Residue replacements in a minibinder against bacterial endonuclease V

The target, bacterial endonuclease V: MILAVDVQYDADCGYAAGLLFERWDALTPAATICKKQAGVGEYVPGEFYKRELPCILALLGELDQLPEVVVIDGFVFLDGHSHAGLGKHLYDALDGKAKVIGVAKTSYAGIGDNYKLLRGDSIKPLFITCIGLELAEAKEHIAAMHGPHRMPVLLKTVDRICREQALAGAAGIAQDLPQS

The starting minibinder, 76 residues long: MESLTLREVMAGRAFRVYFSFGAGKGLEERVKYAVIHASNVLGVEASLESMIAHFERLKELSEEFRELYELLKEVQ

The site is a largely helical surface of the target, running from Tyr49 to Leu66 and flanked by the strand from Lys35 to Ala38 and a patch around Ala93, Leu94 and Asp95. The binder's first helix lies along the helical surface, and its second helix reaches the strand. All structures and binding effects described here are computed, and none has been measured. Each variant is compared with the baseline, meaning the best design up to that point.

What does Phe21→Tyr do in the binder's first helix? The phenylalanine rests against the target's Tyr49 and Lys50. The replacement is predicted to be neutral, so the baseline stays as it is. Tyrosine keeps both contacts and also reaches the target's Pro54, which suggests that either aromatic ring suits this spot and the hydroxyl adds little.

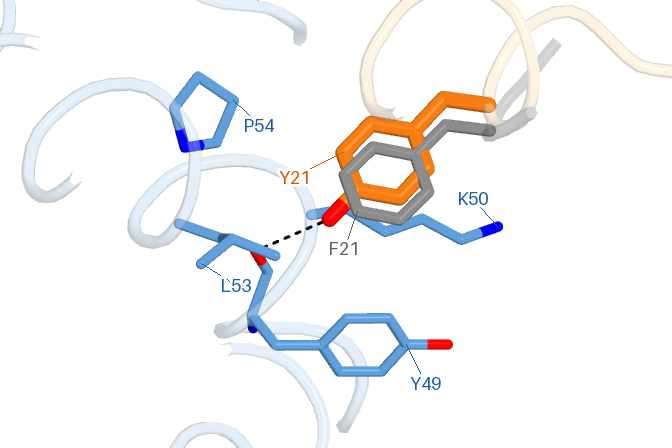
Phe21→Tyr, with the old side chain in gray, the new one in orange, and the target's Tyr49, Lys50, Leu53 and Pro54 in blue. Each close-up shows one of several predicted models, with close polar atoms joined by dashes; the text goes by what most predictions agree on, which may be fewer bonds.

How does the binder fare with Arg7→Ala? This first-helix arginine forms a salt bridge with the target's Glu62 and lies against Gly61, though it also sits near the like charge of Lys35. Predicted affinity is lower, and arginine stays. Alanine keeps only the Gly61 contact, so the salt bridge probably outweighs any repulsion from the lysine.

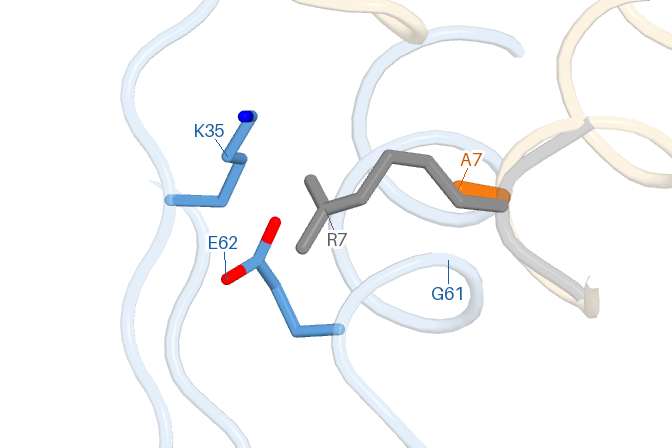
Arg7→Ala beside the target's Lys35, Gly61 and Glu62.

What happens with Tyr18→His? The binder's tyrosine, also on the first helix, leans on the target's Pro54. Predicted binding is essentially unchanged, and the variant is set aside. Histidine only grazes the proline, while the binder's Phe21 now touches it, perhaps making up the difference.

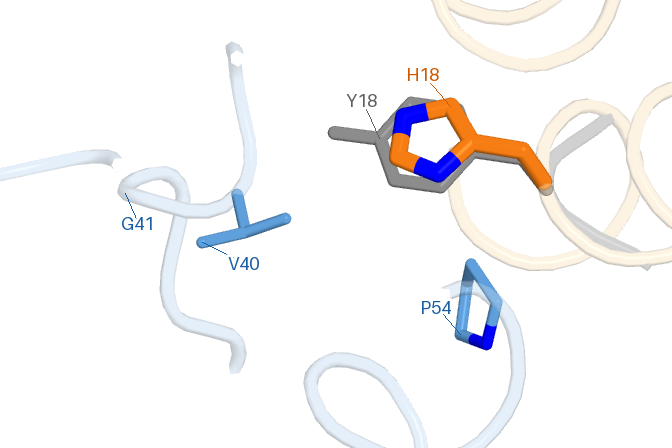
Tyr18→His near the target's Val40, Gly41 and Pro54.

What about Arg7→His? The binder's arginine again starts out paired with the target's Glu62, against Gly61 and close to Lys35. The replacement is predicted to impair binding and is dropped. Like alanine, histidine touches only Gly61. It is shorter than arginine and mostly uncharged at neutral pH, which likely makes it a poor partner for the glutamate.

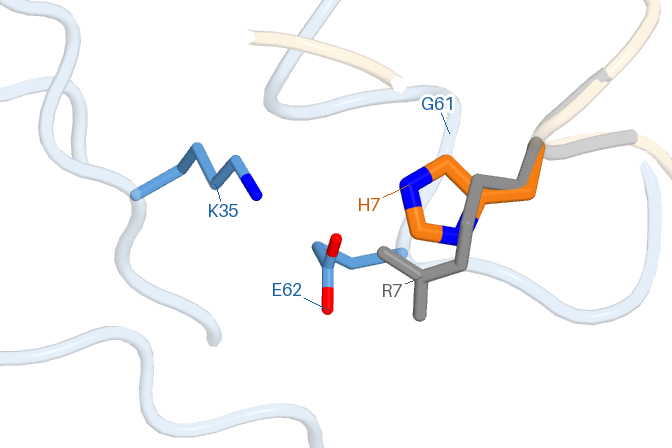
Arg7→His with the target's Lys35, Gly61 and Glu62.

How does Tyr18→Gln compare? It exchanges the binder's ring on the target's Pro54 for a flexible polar side chain. The predicted effect is positive, and this variant becomes the baseline. Glutamine makes only glancing contact with the target's Lys50 and Pro54. The ring evidently is not needed here, but the contacts do not explain the predicted gain.

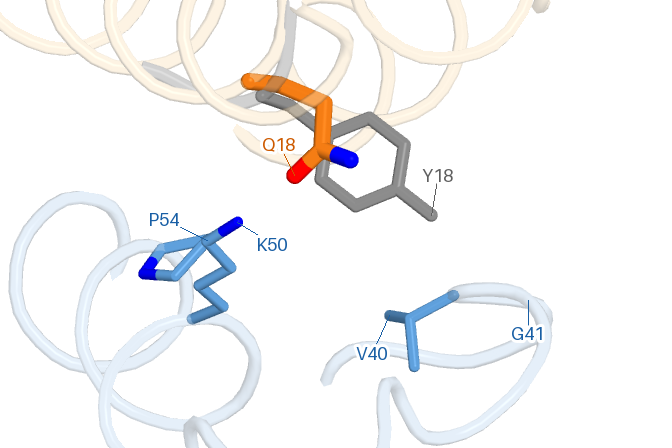
Tyr18→Gln near the target's Val40, Gly41, Lys50 and Pro54.

What follows from Met10→His? This methionine extends from the binder's first helix into a nonpolar patch made of the target's Leu57, Leu60, Gly61 and Leu94. The result is a large predicted loss, so methionine remains. The variant cannot be placed reliably on the target, leaving no new contacts to interpret. A rigid polar ring plausibly fits badly among leucines that accommodate a flexible hydrophobic chain.

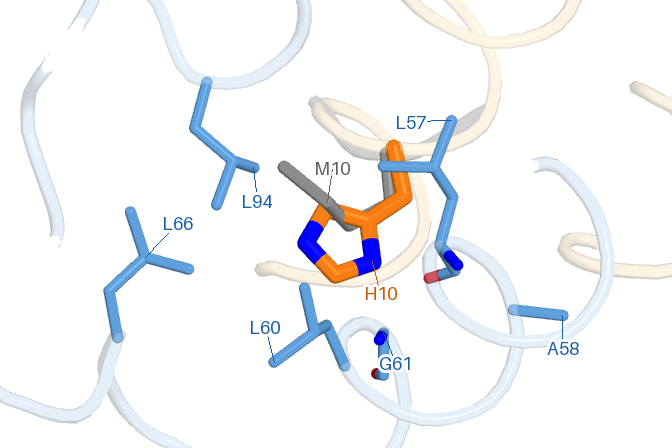
Met10→His, laid onto the earlier design's pose, among the target's Leu57, Leu60, Gly61 and Leu94.

What is the effect of Ser39→Ala in the binder's second helix? The serine has no consistent contact with the target. The replacement is predicted to improve binding and joins Gln18 in the baseline. Alanine makes no lasting contact either, but the neighboring binder residue Asn40 gains hydrogen bonds to the target's Gln37 and the backbone of Lys36, while giving up its bond to the backbone of Ala38. The binder's Leu6 also reaches the target's Asp64. Alanine favors helices more than serine does, so it may act indirectly by steadying this segment.

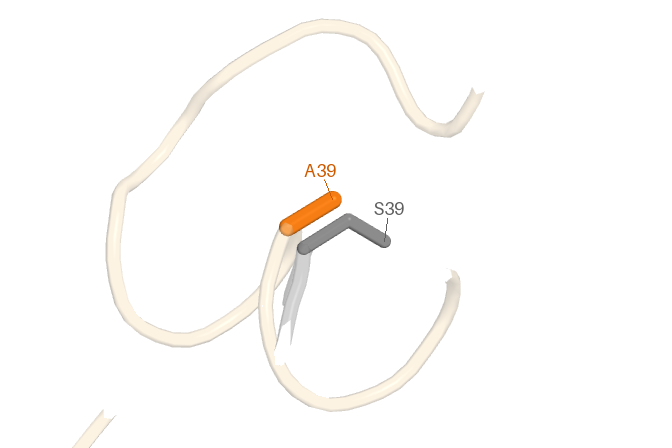
Ser39→Ala, with no target residue close enough to be drawn.

How does Arg7→His behave on this updated baseline? The binder's arginine still bridges to the target's Glu62, touches Gly61 and lies near Lys35. The replacement is predicted to be strongly deleterious and is not kept. This time histidine lies against both Gly61 and Glu62, and hydrogen bonds to the glutamate and to the glycine's backbone. Those bonds apparently cannot stand in for a charge pair, even though the contacts look richer.

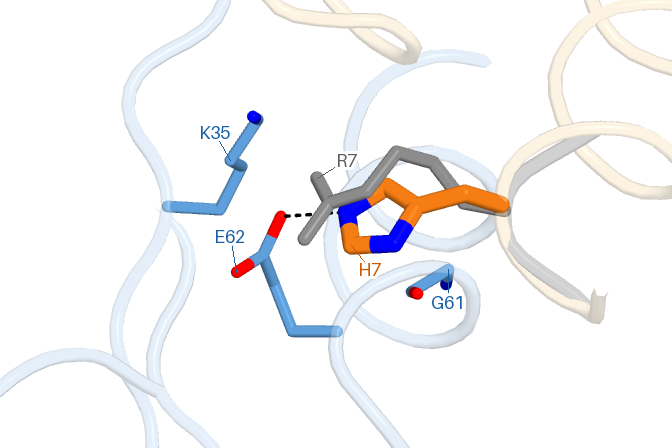
Arg7→His alongside the target's Lys35, Gly61 and Glu62.

What comes of Tyr33→Ala? This tyrosine on the binder's second helix meets the target's Tyr43. Predicted affinity is about the same, and the baseline keeps its tyrosine. Alanine has no stable contact with the target, so the meeting of the two tyrosines seems to contribute little.

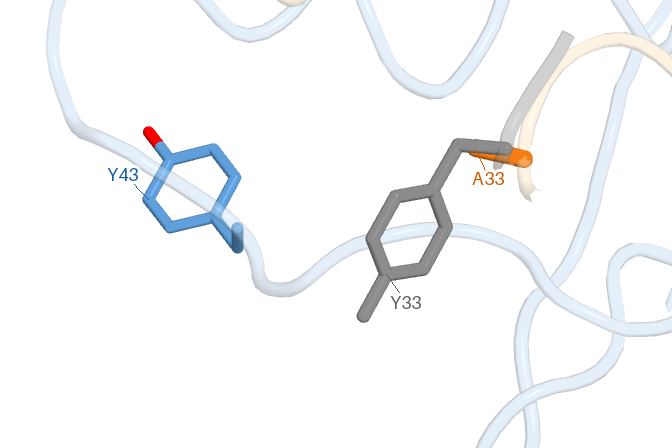
Tyr33→Ala next to the target's Tyr43.

And Met10→Leu? The binder's methionine sits among the target's Leu57, Leu60, Gly61 and Leu94. The predicted effect is negative, and the variant is discarded. Leucine reaches only Leu60. The binder's Leu6 also parts from the target's Asp64, and the binder's Asn40 loses its hydrogen bonds to the target's Lys36 and Gln37. Together with the histidine result, this suggests that the patch needs methionine's reach and flexibility as well as its hydrophobicity.

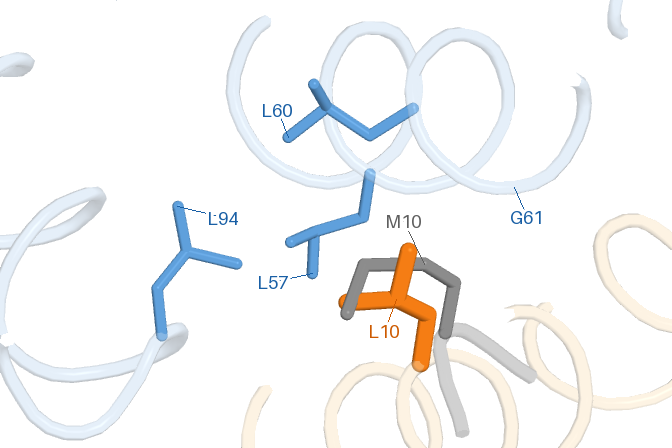
Met10→Leu among the target's Leu57, Leu60, Gly61 and Leu94.

What does Arg13→Gln do? This arginine on the binder's first helix forms a salt bridge with the target's Asp95 and a hydrogen bond with the backbone of Ala93. Predicted affinity is much lower, so arginine is retained. Glutamine preserves the backbone bond but has no charge to offer the aspartate, which is the likely cause. Farther away, the binder's His37 leaves the target's Pro54, and the binder's Asn40 loses its bond to the target's Lys36 backbone.

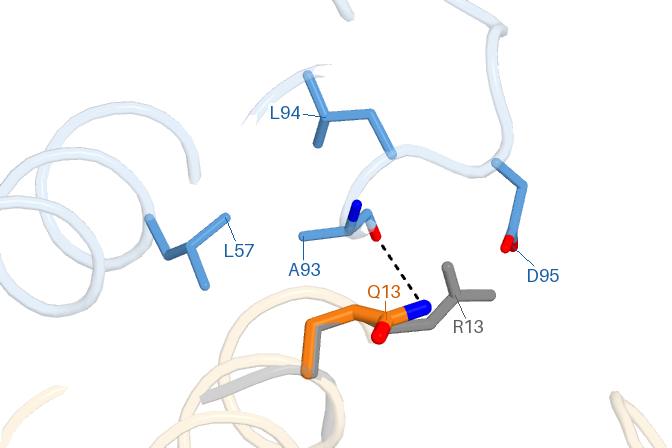
Arg13→Gln with the target's Leu57, Ala93, Leu94 and Asp95.

How does Arg13→Met fare at the same binder position? It puts a long nonpolar chain where arginine engages the target's Ala93 and Asp95. There is a predicted loss, and the baseline is unchanged. Methionine settles against the target's Leu94 but makes neither polar interaction, and the binder's Asn40 loses its bonds to the target's Lys36 and Gln37. The nonpolar contact may soften the loss relative to glutamine, but both variants point to a need for the positive charge.

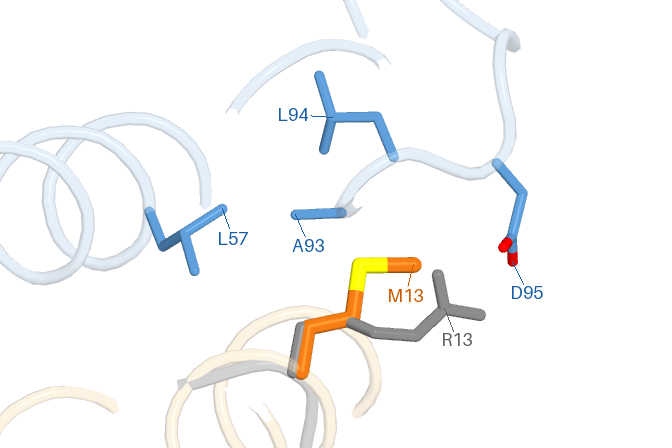
Arg13→Met beside the target's Leu57, Ala93, Leu94 and Asp95.

What happens with Val17→Ala? The valine, on the binder's first helix, nestles against the target's Leu53 and Leu57. The replacement is predicted to be deleterious, so valine stays. Alanine merely brushes Leu53. The binder's Gln18 picks up contacts with the target's Lys50 and Pro54, the binder's Phe21 trades the target's Pro54 for Leu53, and the binder's Asn40 loses its backbone hydrogen bond to the target's Lys35. The new contacts apparently do not repay the loss of hydrophobic bulk against the leucines.

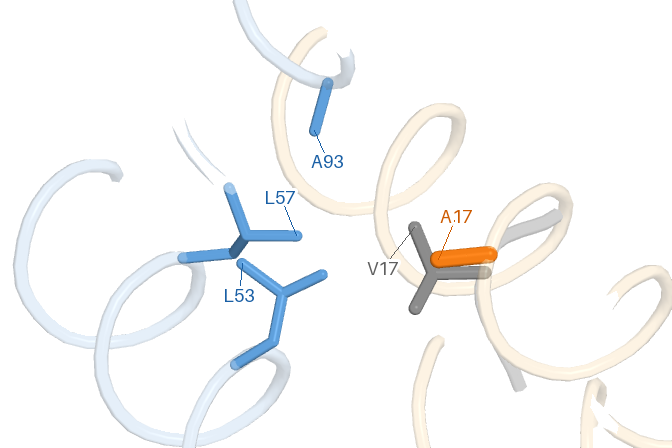
Val17→Ala near the target's Leu53, Leu57 and Ala93.

What about Leu6→Tyr, near the start of the binder's first helix? The leucine lies along the target's loop of Leu63, Asp64, Gln65 and Leu66. The replacement is predicted to be beneficial and enters the baseline beside Gln18 and Ala39. Tyrosine keeps the loop contacts, extends to the target's Leu60 and Gly61, and hydrogen bonds to the Leu60 backbone. The binder's Arg13 now touches the target's Leu94 and nears the like charge of Lys97, while the binder's Val41 leaves the target's Ala58. The gain probably comes from a larger ring that covers more surface and carries a hydroxyl able to bond to backbone.

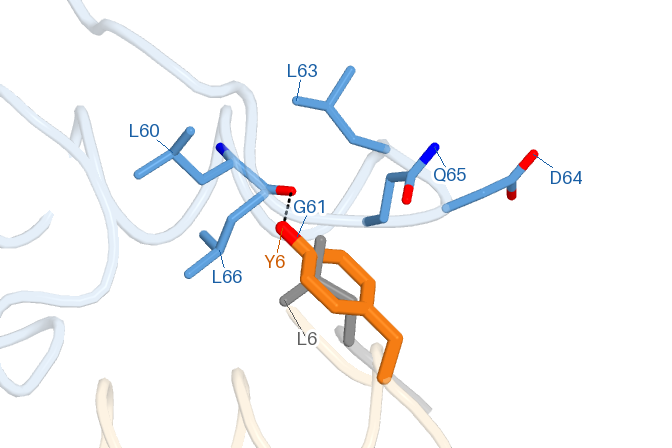
Leu6→Tyr against the target's Leu60, Gly61 and Leu63 through Leu66.

How does the binder respond to Phe21→Glu? In this baseline the ring rests on the target's Tyr49, Lys50 and Pro54. The replacement is predicted to impair binding severely and is dropped. Glutamate forms a salt bridge with Lys50 but no longer touches Tyr49 or Pro54. The binder's Val41 regains the target's Ala58, and the binder's His37 loses a hydrogen bond to the target's Gly39 backbone. Since tyrosine is tolerated here on the starting design, broad ring contact seems to matter more than a new charge pair.

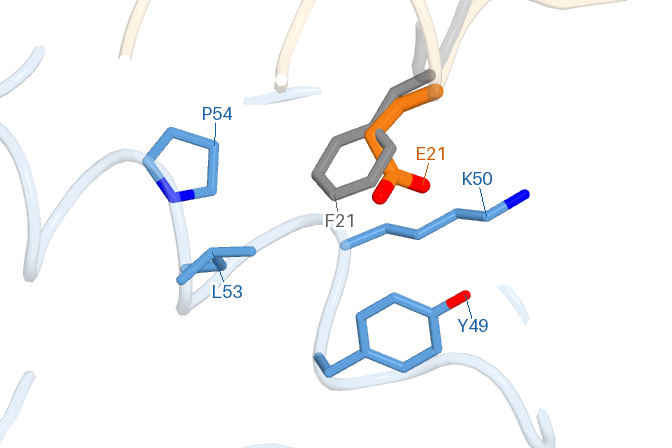
Phe21→Glu with the target's Tyr49, Lys50, Leu53 and Pro54.

What is the effect of Asn40→Gln? This asparagine on the binder's second helix bonds through its own backbone to the target's Lys35, and also hydrogen bonds to the Lys36 backbone and to Gln37, against which it lies. The predicted effect is strongly negative, and asparagine remains. Glutamine keeps the Lys35 bond but exchanges the other contacts for a bond to the target's Ala38 backbone. The binder's His37 gains a bond to the target's Gln37 while losing Gly39 and Pro54. The extra methylene probably carries the amide out of register with the strand.

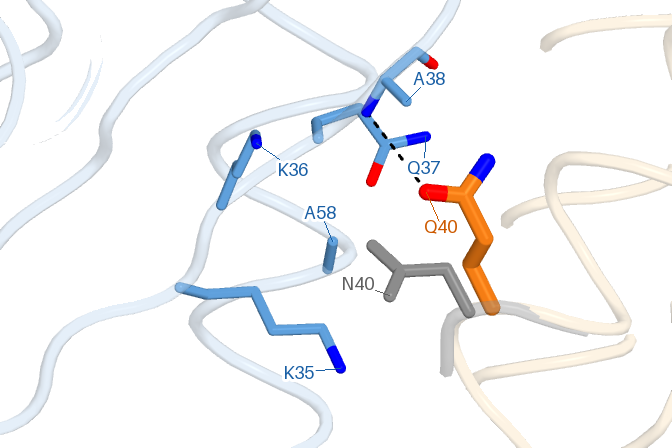
Asn40→Gln beside the target's Lys35, Lys36, Gln37 and Ala38.

The best design overall carries Tyr18→Gln, Ser39→Ala and Leu6→Tyr. Its predicted binding is far better than that of the starting design, and its interface is modelled with confidence.

Its sequence: MESLTYREVMAGRAFRVQFSFGAGKGLEERVKYAVIHAANVLGVEASLESMIAHFERLKELSEEFRELYELLKEVQ

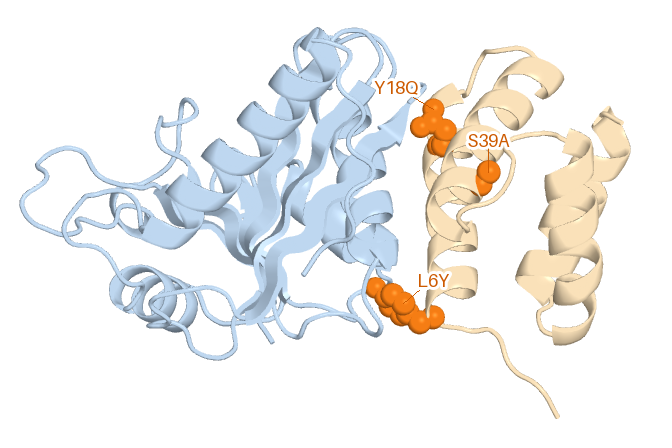
The whole final complex, with the target in pale blue, the binder in pale orange and the side chains that differ from the start as orange spheres.

What, then, does this target want from a binder? Along the first helix, the predictions favor hydrophobic side chains of the appropriate shape: tyrosine at position 6 for the target's Leu60 and the nearby loop, flexible methionine at 10 for the leucine patch, valine at 17 for the target's Leu53 and Leu57, and an aromatic ring at 21 for its Tyr49, Lys50 and Pro54. Between these, they favor arginines at binder positions 7 and 13, paired with the target's Glu62 and Asp95.

On the second helix, they favor asparagine at 40 for hydrogen bonding to the target's strand, with alanine beside it at 39. The binder's His37 also contacts the target, though no variant tests it. Rings appear dispensable at binder positions 18 and 33, and glutamine is preferred at 18. The changes predicted to be worth avoiding are removing either arginine's charge, putting a branched or polar residue at 10, shrinking 17, trading the ring at 21 for an acid, and lengthening the amide at 40.